# Mutating a nanobody against phosphoribosyl-ATP pyrophosphatase

The target is phosphoribosyl-ATP pyrophosphatase from Eubacteriales.

Target sequence: MNQNNVIKDLYEIIEDRKINPGENSYTSYLFEKGLDKILKKVGEECSEVIIGSKNNNKNEIIYEISDLIYHILVLMVEQNIKLEDIEKELSKRREKTGNKKPERIGVDKNS

Starting nanobody, numbered sequentially along its chain: DVQLVESGGGLVQPGGSLRLSCAASESSVDLNYVAWYRQGPGEQRELVAVIFSYGTLKYADSVKGRFTISRDNAKNMVYLLMSNLRPEDTAVYYCNRHKNEPWGQGTQVTVSS

This is the structural model for those sequences.
Amino acid sequence: MNQNNVIKDLYEIIEDRKINPGENSYTSYLFEKGLDKILKKVGEECSEVIIGSKNNNKNEIIYEISDLIYHILVLMVEQNIKLEDIEKELSKRREKTGNKKPERIGVDKNS
Amino acid sequence: DVQLVESGGGLVQPGGSLRLSCAASESSVDLNYVAWYRQGPGEQRELVAVIFSYGTLKYADSVKGRFTISRDNAKNMVYLLMSNLRPEDTAVYYCNRHKNEPWGQGTQVTVSS
Repeated sequence: MNQNNVIKDLYEIIEDRKINPGENSYTSYLFEKGLDKILKKVGEECSEVIIGSKNNNKNEIIYEISDLIYHILVLMVEQNIKLEDIEKELSKRREKTGNKKPERIGVDKNS
Repeated sequence: DVQLVESGGGLVQPGGSLRLSCAASESSVDLNYVAWYRQGPGEQRELVAVIFSYGTLKYADSVKGRFTISRDNAKNMVYLLMSNLRPEDTAVYYCNRHKNEPWGQGTQVTVSS
């Protein structure tokens, strides 16, 4: 199977945790707590990606990026954002390849 | 919040078939993932079938092999095709995207000779 199947499978697992909450499910807990909790986790995992990158450890970077992606998927399910919505936006940016302009949504934190 | 509207219920004989429909009350709402639930007399609402955003389907054991959930993206509709119906399938059927969202009025299915 290709990587698109893995991401779609994970997206649907996350949907299942929202629709059919599990007693011991971390993801179900996130949906129970709501958007602010999910956003906090996204911020935390973003910080871990930064730290892992400063540590120059490839395995740590892979782990933290994967964890960030997971929580972004949770956010997307919470907000009813489909993978195709993201692909559409990125396709627009690909048409501007060769342009060195900053992306509209920066990853830098203030301060 | 947007309610989902159920339709297609009715009286049917044992062994018969019926197709339920689920639509959003507003056309701007996409039905990417939808679950069907049912509630029999004096019972709690139970999950029957789910269609997920990318096509995975799940069914309660009690309906597996007899019910089929499907989605028509062009019509923004979700269907529950019920075959080989039994008296114990008698219930009010609801569709919803999340069990904490507002429930519609449901559609009554009665399986009786």

Every structure and binding outcome described here is computed, and none has been measured.

1. What happens when Y54L replaces a tyrosine in the binder's CDR2 loop with leucine? Predicted binding is greatly reduced, and the starting design remains the baseline. Tyr54 lies against target Lys8, Tyr11, Glu12, Leu83 and Glu84, and makes hydrogen bonds to Glu84 and the Leu83 backbone. Leucine has neither the broad ring nor the hydroxyl, which probably explains why the variant has no reliable modelled pose.

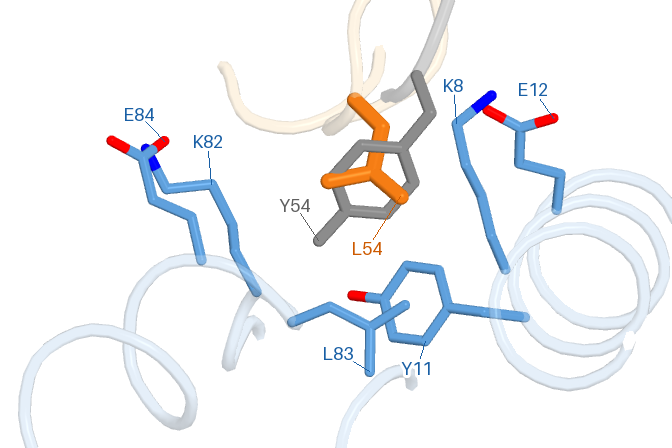
Y54L is shown near target Lys8, Tyr11, Glu12, Leu83 and Glu84, with the old side chain gray, the new one orange and target residues blue. These views use one predicted model apiece and draw its polar contacts as dashes; the description keeps to bonds found in a majority of the models.

2. How does Y33R, which puts a positive charge in CDR1, fare? It is predicted to impair binding and is dropped. Binder Tyr33 rests on target Glu15 and Ile19 and hydrogen-bonds to Lys18, while the arginine variant cannot be placed with confidence. Arginine could in principle pair with the glutamate, but it may be a poor neighbor for the nonpolar isoleucine and the positive lysine.

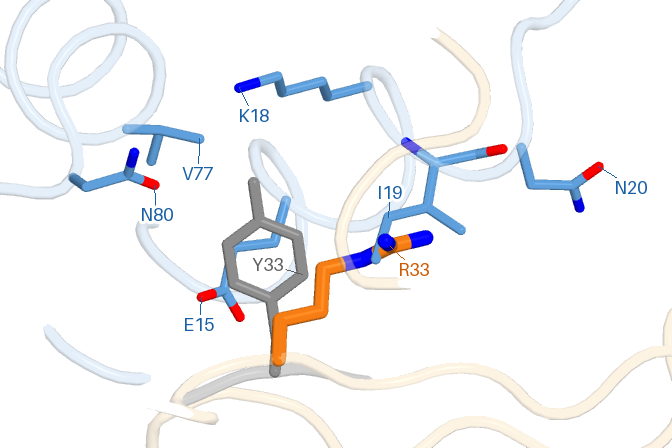
Y33R is overlaid on the baseline pose beside target Glu15, Lys18 and Ile19.

3. What does a small polar amide do in CDR2, as in Y54N? The mutation is predicted to be severely damaging, so the baseline stands. No dependable complex emerges. Asparagine can form hydrogen bonds, but it is probably too short to reach target Leu83 and Glu84 while also covering Lys8, Tyr11 and Glu12 as the binder's tyrosine does.

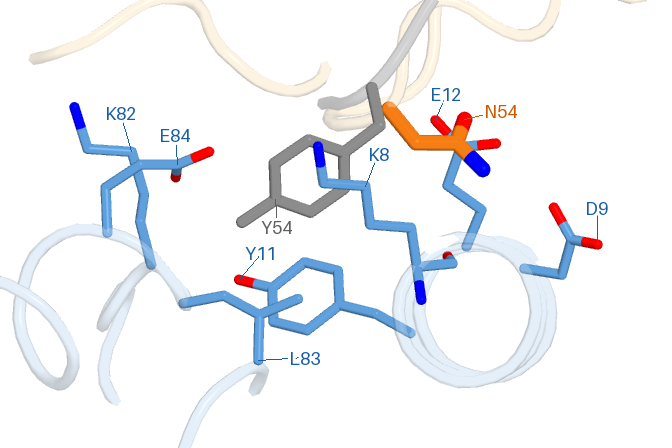
Y54N is laid onto the baseline pose among target Lys8, Tyr11, Glu12, Leu83 and Glu84.

4. What comes of enlarging a CDR2 aromatic ring with F52W? The variant is a poorer predicted binder and is set aside. Binder Phe52 lies across target Glu12, Glu15 and Asp16, on one face of a helix. The tryptophan variant's position is uncertain, and one plausible reading is that its double ring does not fit the space available.

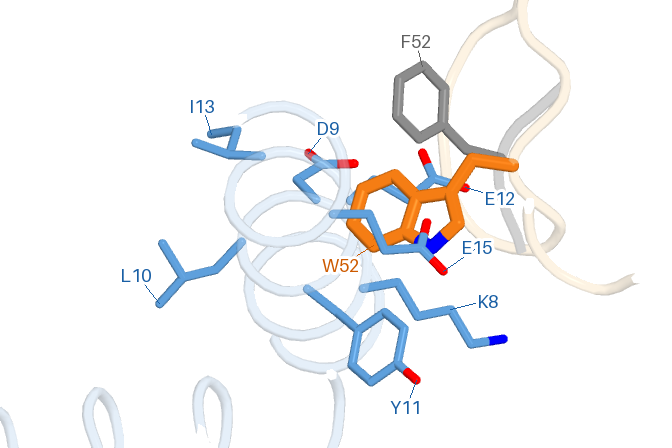
F52W is superimposed on the baseline pose near target Tyr11, Glu12 and Glu15.

5. Does F52K, which offers those acidic target residues a positive charge, suit the site? Predicted binding is reduced, and the binder keeps Phe52. No convincing pose replaces the ring's contacts with target Glu12, Glu15 and Asp16. Acidic side chains also have carbon atoms to pack against, and a flat ring may use that surface better than a flexible lysine.

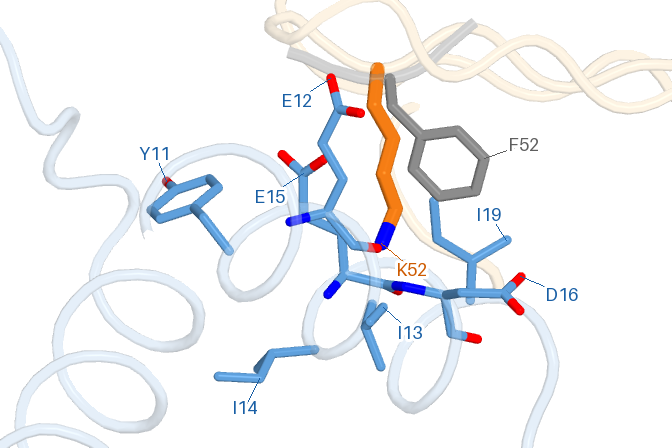
F52K is overlaid on the baseline pose facing target Glu12, Glu15 and Asp16.

6. What is the combined effect of N32S in CDR1 with F52V and Y54D in CDR2? The set is predicted to be strongly deleterious and is discarded. In the baseline, binder Asn32 touches target Lys82 and the two rings cover the helix around target Glu12. The variant has no trustworthy pose. Removing both rings and adding an acid near target Glu12 and Glu84 could explain this, although the three effects cannot be separated.

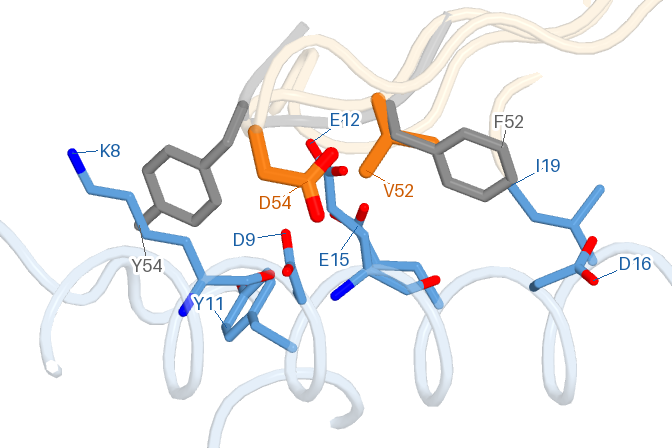
Y54D and F52V are laid onto the baseline pose near target Lys8, Tyr11, Glu12, Glu15 and Asp16.

7. How does a smaller, more polar ring perform in CDR1, with Y33H? It is predicted to be damaging, and the baseline stays. Histidine might seem able to mimic the tyrosine's hydrogen bond to target Lys18, yet the variant finds no well-defined placement. Its polar ring may offer too little nonpolar surface to target Ile19 and the carbon chain of Glu15.

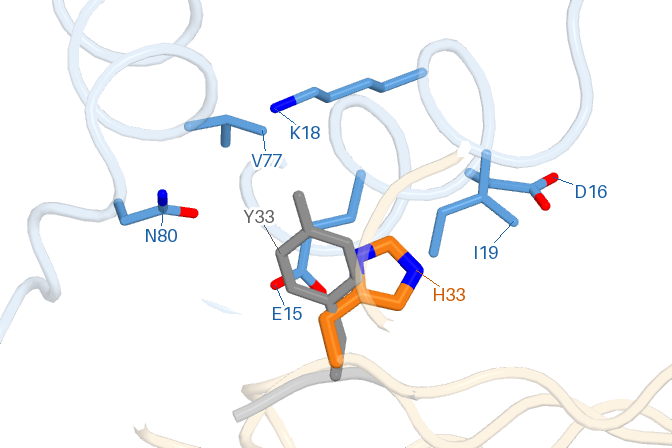
Y33H is superimposed on the baseline pose beside target Glu15, Lys18 and Ile19.

8. What if Y33L puts an aliphatic side chain at the same position? Predicted binding is improved, and this variant becomes the baseline. Binder Leu33 keeps the packing against target Glu15 and Ile19 but gives up the hydrogen bond to Lys18. Elsewhere, binder Lys99 loses contact with target Pro21. Taken with the arginine and histidine results, this suggests that a compact nonpolar fit matters more at position 33 than hydrogen bonding.

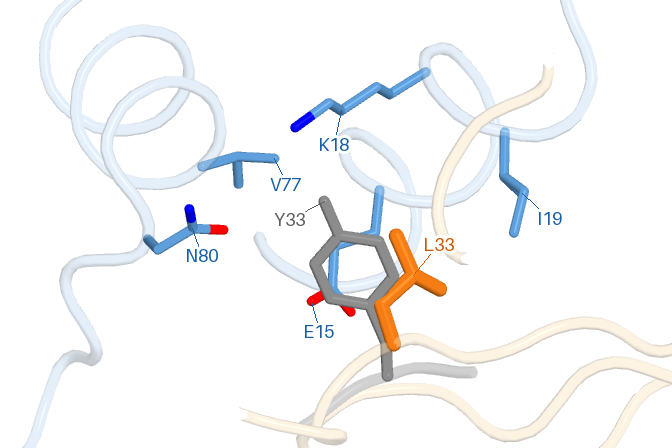
Y33L is shown with target Glu15, Lys18 and Ile19.

9. How does the binder respond to V50Y, a larger side chain in CDR2? The mutation is predicted to impair binding and is not kept. Binder Val50 sits against target Ile19, which binder Leu33 also touches. With tyrosine there, the complex is no longer confidently modelled, perhaps because the ring crowds a contact that valine already fills.

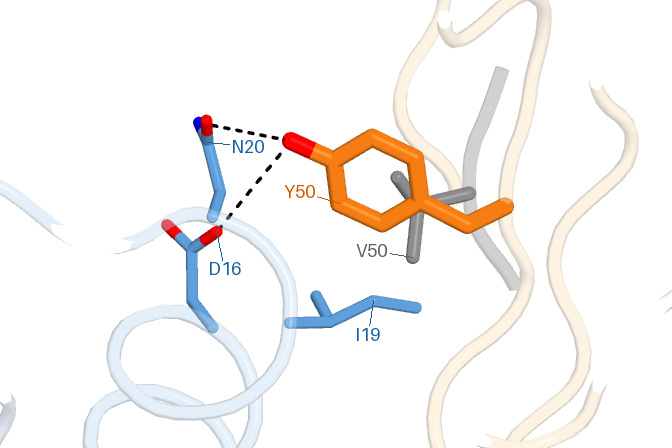
V50Y is shown next to target Asp16, Ile19 and Asn20.

10. What follows when N32S and L33P in CDR1 are joined by F52R in CDR2? The result is a poorer predicted binder, and none of the three is retained. The original residues touch target Lys82 and the helix face from Glu12 to Ile19, whereas the variant has no reliable arrangement. Proline may distort CDR1, and arginine may share lysine's difficulty at position 52, but this round isolates neither.

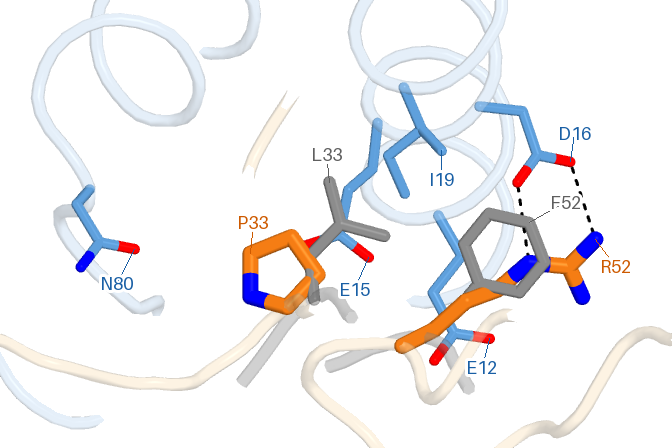
F52R and L33P are shown with target Glu12, Glu15, Asp16 and Ile19.

11. How does Y54L behave now that the binder carries Leu33? Predicted binding is reduced, by a smaller margin than in round 1, and Tyr54 stays. This time the contacts can be read: leucine touches only target Lys8, losing the tyrosine's packing and hydrogen bonds across Tyr11, Glu12, Lys82, Leu83 and Glu84. Binder Ser53 also leaves target Tyr11, and binder Gly55 loses its backbone bond to target Glu12. New contacts from binder Thr56 to target Glu12 and binder Lys99 to target Pro21 apparently do not compensate.

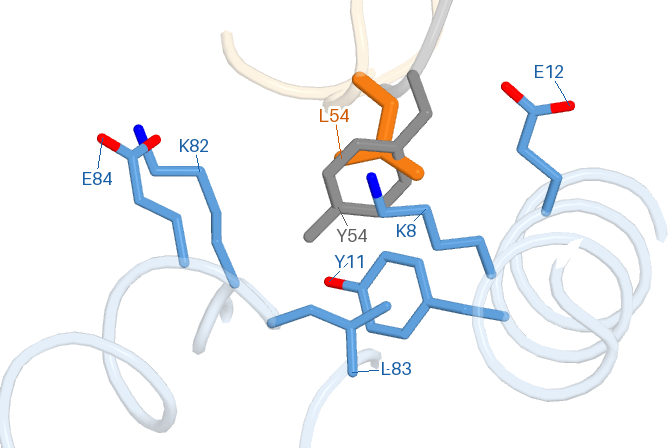
Y54L is shown among target Lys8, Tyr11, Glu12, Lys82, Leu83 and Glu84.

12. What does H98N, trading a ring for an amide in CDR3, do? It is predicted to be neutral, and the baseline keeps His98. Both side chains rest against target Lys18, so that contact does not seem to require a ring.

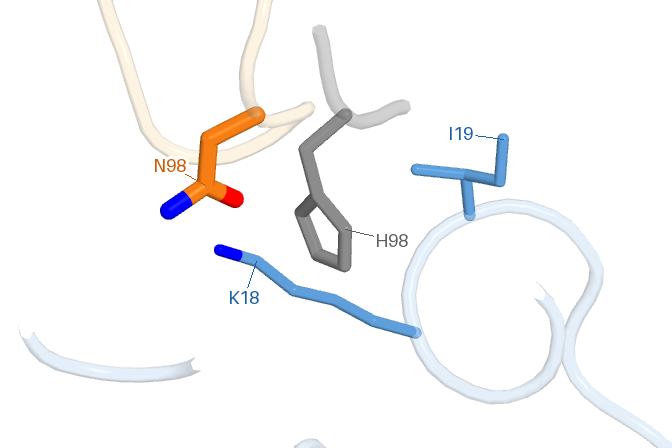
H98N is shown beside target Lys18 and Ile19.

13. What happens when G55E gives a CDR2 glycine an acidic side chain? Predicted binding is sharply reduced, so the glycine remains. The backbone of binder Gly55 hydrogen-bonds to target Glu12, and the variant cannot be confidently positioned. The added carboxylate may repel that glutamate, or the loop may need a backbone shape that glycine adopts more easily than other residues.

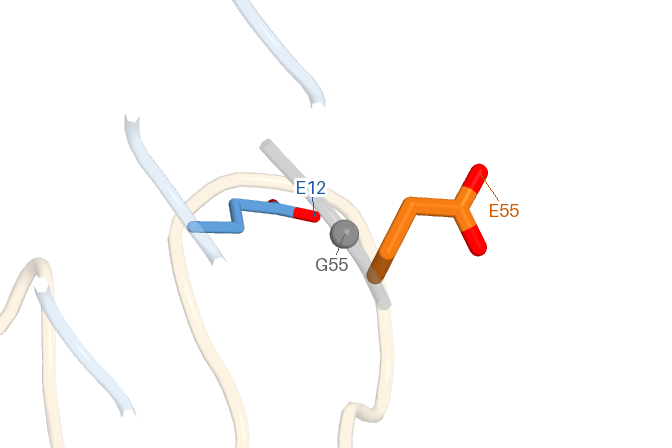
G55E is overlaid on the baseline pose next to target Glu12.

14. What is the effect of V29F, which places a large ring in CDR1? It is predicted to be beneficial and joins the baseline. Binder Val29 has no consistent target contact, but Phe29 reaches target Asn80. The binder's Asn32 and the backbone of its Asp30 also gain hydrogen bonds to that asparagine, suggesting that the ring helps seat the loop. These gains appear to outweigh a new close approach between two positive residues, binder Arg97 and target Lys18.

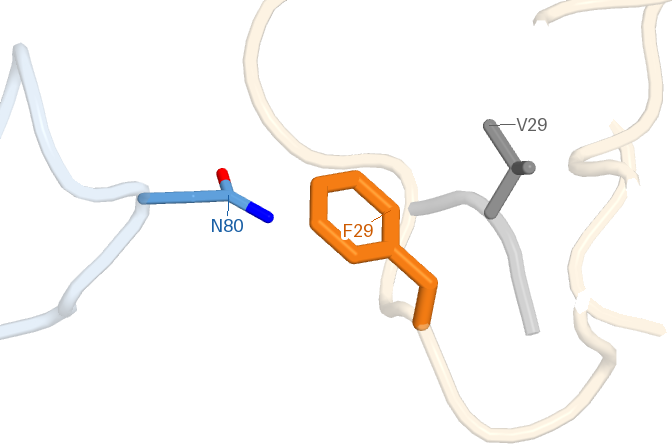
V29F is shown with target Asn80.

15. How do three CDR3 mutations, H98N, K99Y and E101G, fare together? The variant is a far better predicted binder, and all three are carried forward. Binder Lys99 touches only target Pro21 in the baseline, whereas Tyr99 covers Ile19 as well and forms a backbone-to-backbone hydrogen bond with target Lys18. Binder Asn98 still touches that lysine, and position 101 has no lasting contact before or after. In the framework, Asp1 gains a salt bridge to target Lys18, and Tyr37 packs against target Ile19 and bonds to its backbone. Binder Asn100 loses a hydrogen bond to target Glu32. Since H98N alone is neutral in round 12, K99Y is a plausible contributor, but its effect cannot be separated from that of E101G.

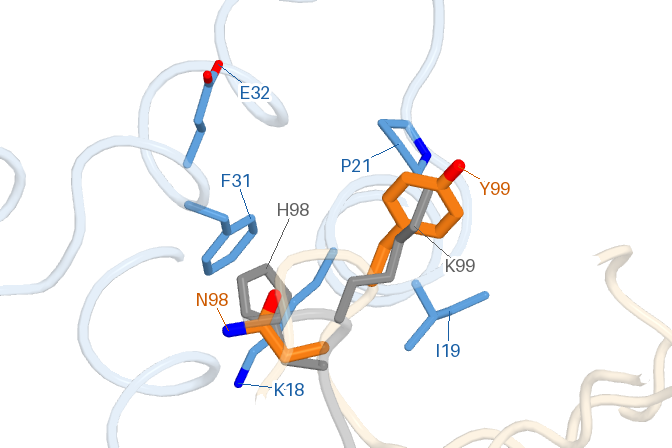
H98N and K99Y are shown near target Lys18, Ile19, Pro21 and Glu32.

16. What results from F29Y in CDR1 alongside N98I and N100P in CDR3? The combination is predicted to be highly damaging and is dropped. Binder Phe29, Asn98 and Asn100 contact target Asn80, Lys18 and Glu32 respectively, and the variant yields no dependable pose. Proline and the branched isoleucine could constrain the backbone on either side of binder Tyr99, but the added hydroxyl at position 29 cannot be ruled out.

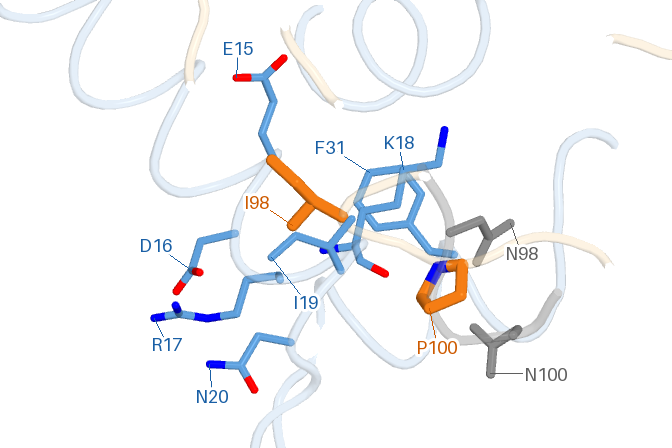
N98I and N100P are laid onto the baseline pose near target Lys18, Ile19 and Phe31.

17. What about one mutation in each CDR, with D30A, S53R and N98H? Predicted binding is greatly reduced, and the baseline holds. Binder Ala30 keeps the backbone bond to target Asn80, and binder His98 adds a contact with target Phe31. Binder Arg53 gains a salt bridge to target Glu84, but loses serine's side-chain hydrogen bond to target Glu15 and approaches the positive Lys82. Binder Asp1 also loses its salt bridge, while binder Tyr37 and Tyr54 stop packing against target Ile19 and Lys82 respectively. The bulky arginine may unsettle the interface, though it is never tested alone.

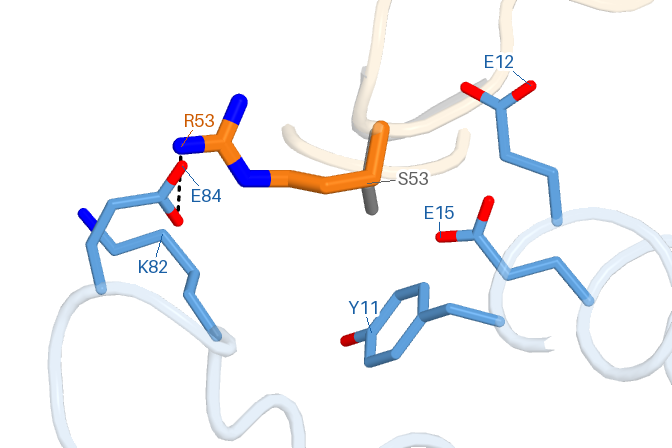
S53R is shown among target Tyr11, Glu15, Lys82 and Glu84.

18. Does it matter if D30L swaps a CDR1 acid for a nonpolar residue? Predicted binding is essentially unchanged, and the baseline retains Asp30. Either residue bonds to target Asn80 through its backbone, as alanine does in round 17, which probably explains why the swap makes so little difference.

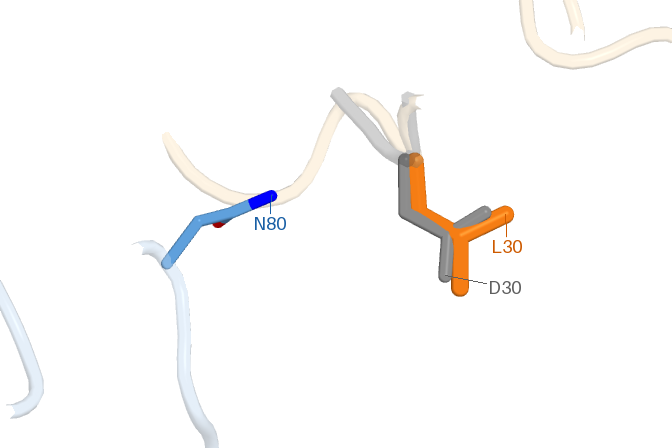
D30L is shown beside target Asn80.

19. What does reversing a CDR3 charge with R97E do? It is predicted to be strongly deleterious and is not adopted. Although binder Arg97 lies near the positive target Lys18, it also packs against and hydrogen-bonds to target Asn80. Glutamate merely grazes target Lys18 and Ile19. Binder Phe29 and Asp30 lose their hold on target Asn80, and the salt bridge from binder Asp1 disappears. The arginine's support for this network seems to be worth more than relief from the charge repulsion.

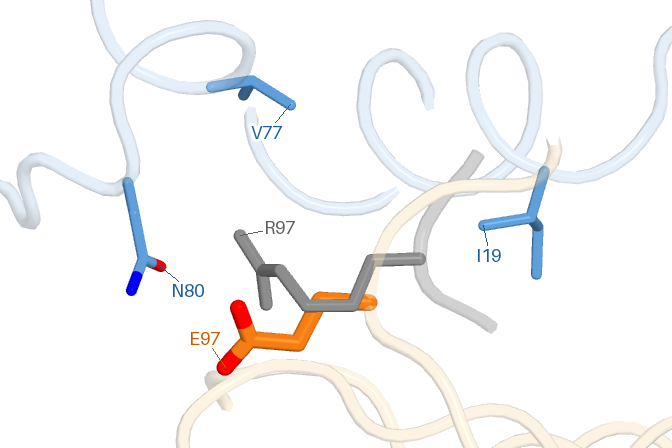
R97E is shown with target Ile19, Val77 and Asn80.

The best design overall comes from round 15. It carries V29F, Y33L, H98N, K99Y and E101G, has a confidently modelled interface, and is a far better predicted binder than the starting nanobody.

Final sequence: DVQLVESGGGLVQPGGSLRLSCAASESSFDLNLVAWYRQGPGEQRELVAVIFSYGTLKYADSVKGRFTISRDNAKNMVYLLMSNLRPEDTAVYYCNRNYNGPWGQGTQVTVSS

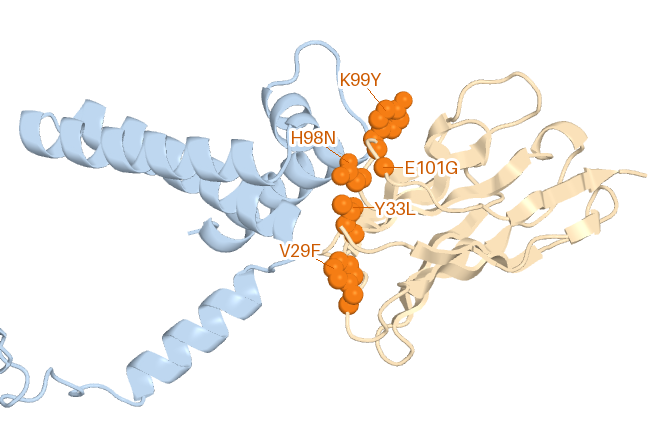
The whole final complex is shown with the target pale blue, the binder pale orange and the side chains that differ from the start as orange spheres.

The predictions favor a binder whose CDR2 fits closely along the target helix bearing Glu12, Glu15 and Asp16. Binder Tyr54 appears central, with a ring that covers the helix and a hydroxyl that can reach target Leu83 and Glu84. Around it, the favored design keeps phenylalanine at 52, a small hydrogen-bonding serine at 53 and glycine at 55. Binder Thr56 and Lys58, which are never mutated, add polar contacts to target Glu12 and Asp16.

At target Ile19, the predictions favor compact nonpolar partners, namely binder Leu33 and Val50. At target Asn80, they favor the ring of binder Phe29 and the long, hydrogen-bonding Arg97. In CDR3, Asn98, Tyr99 and Gly101 are favored as a set, with the tyrosine lying over target Ile19 and Pro21. Binder position 30 tolerates leucine, and position 98 accepts histidine or asparagine when tested alone.

The changes to avoid, by these predictions, are shrinking binder Tyr54, adding bulk at 50 or 52, putting arginine or histidine at 33, and placing an acid at 55. Charge matching alone is a poor guide here: both F52K and R97E look complementary to nearby target residues, yet each removes a side chain that packs against the target, and each reduces predicted binding.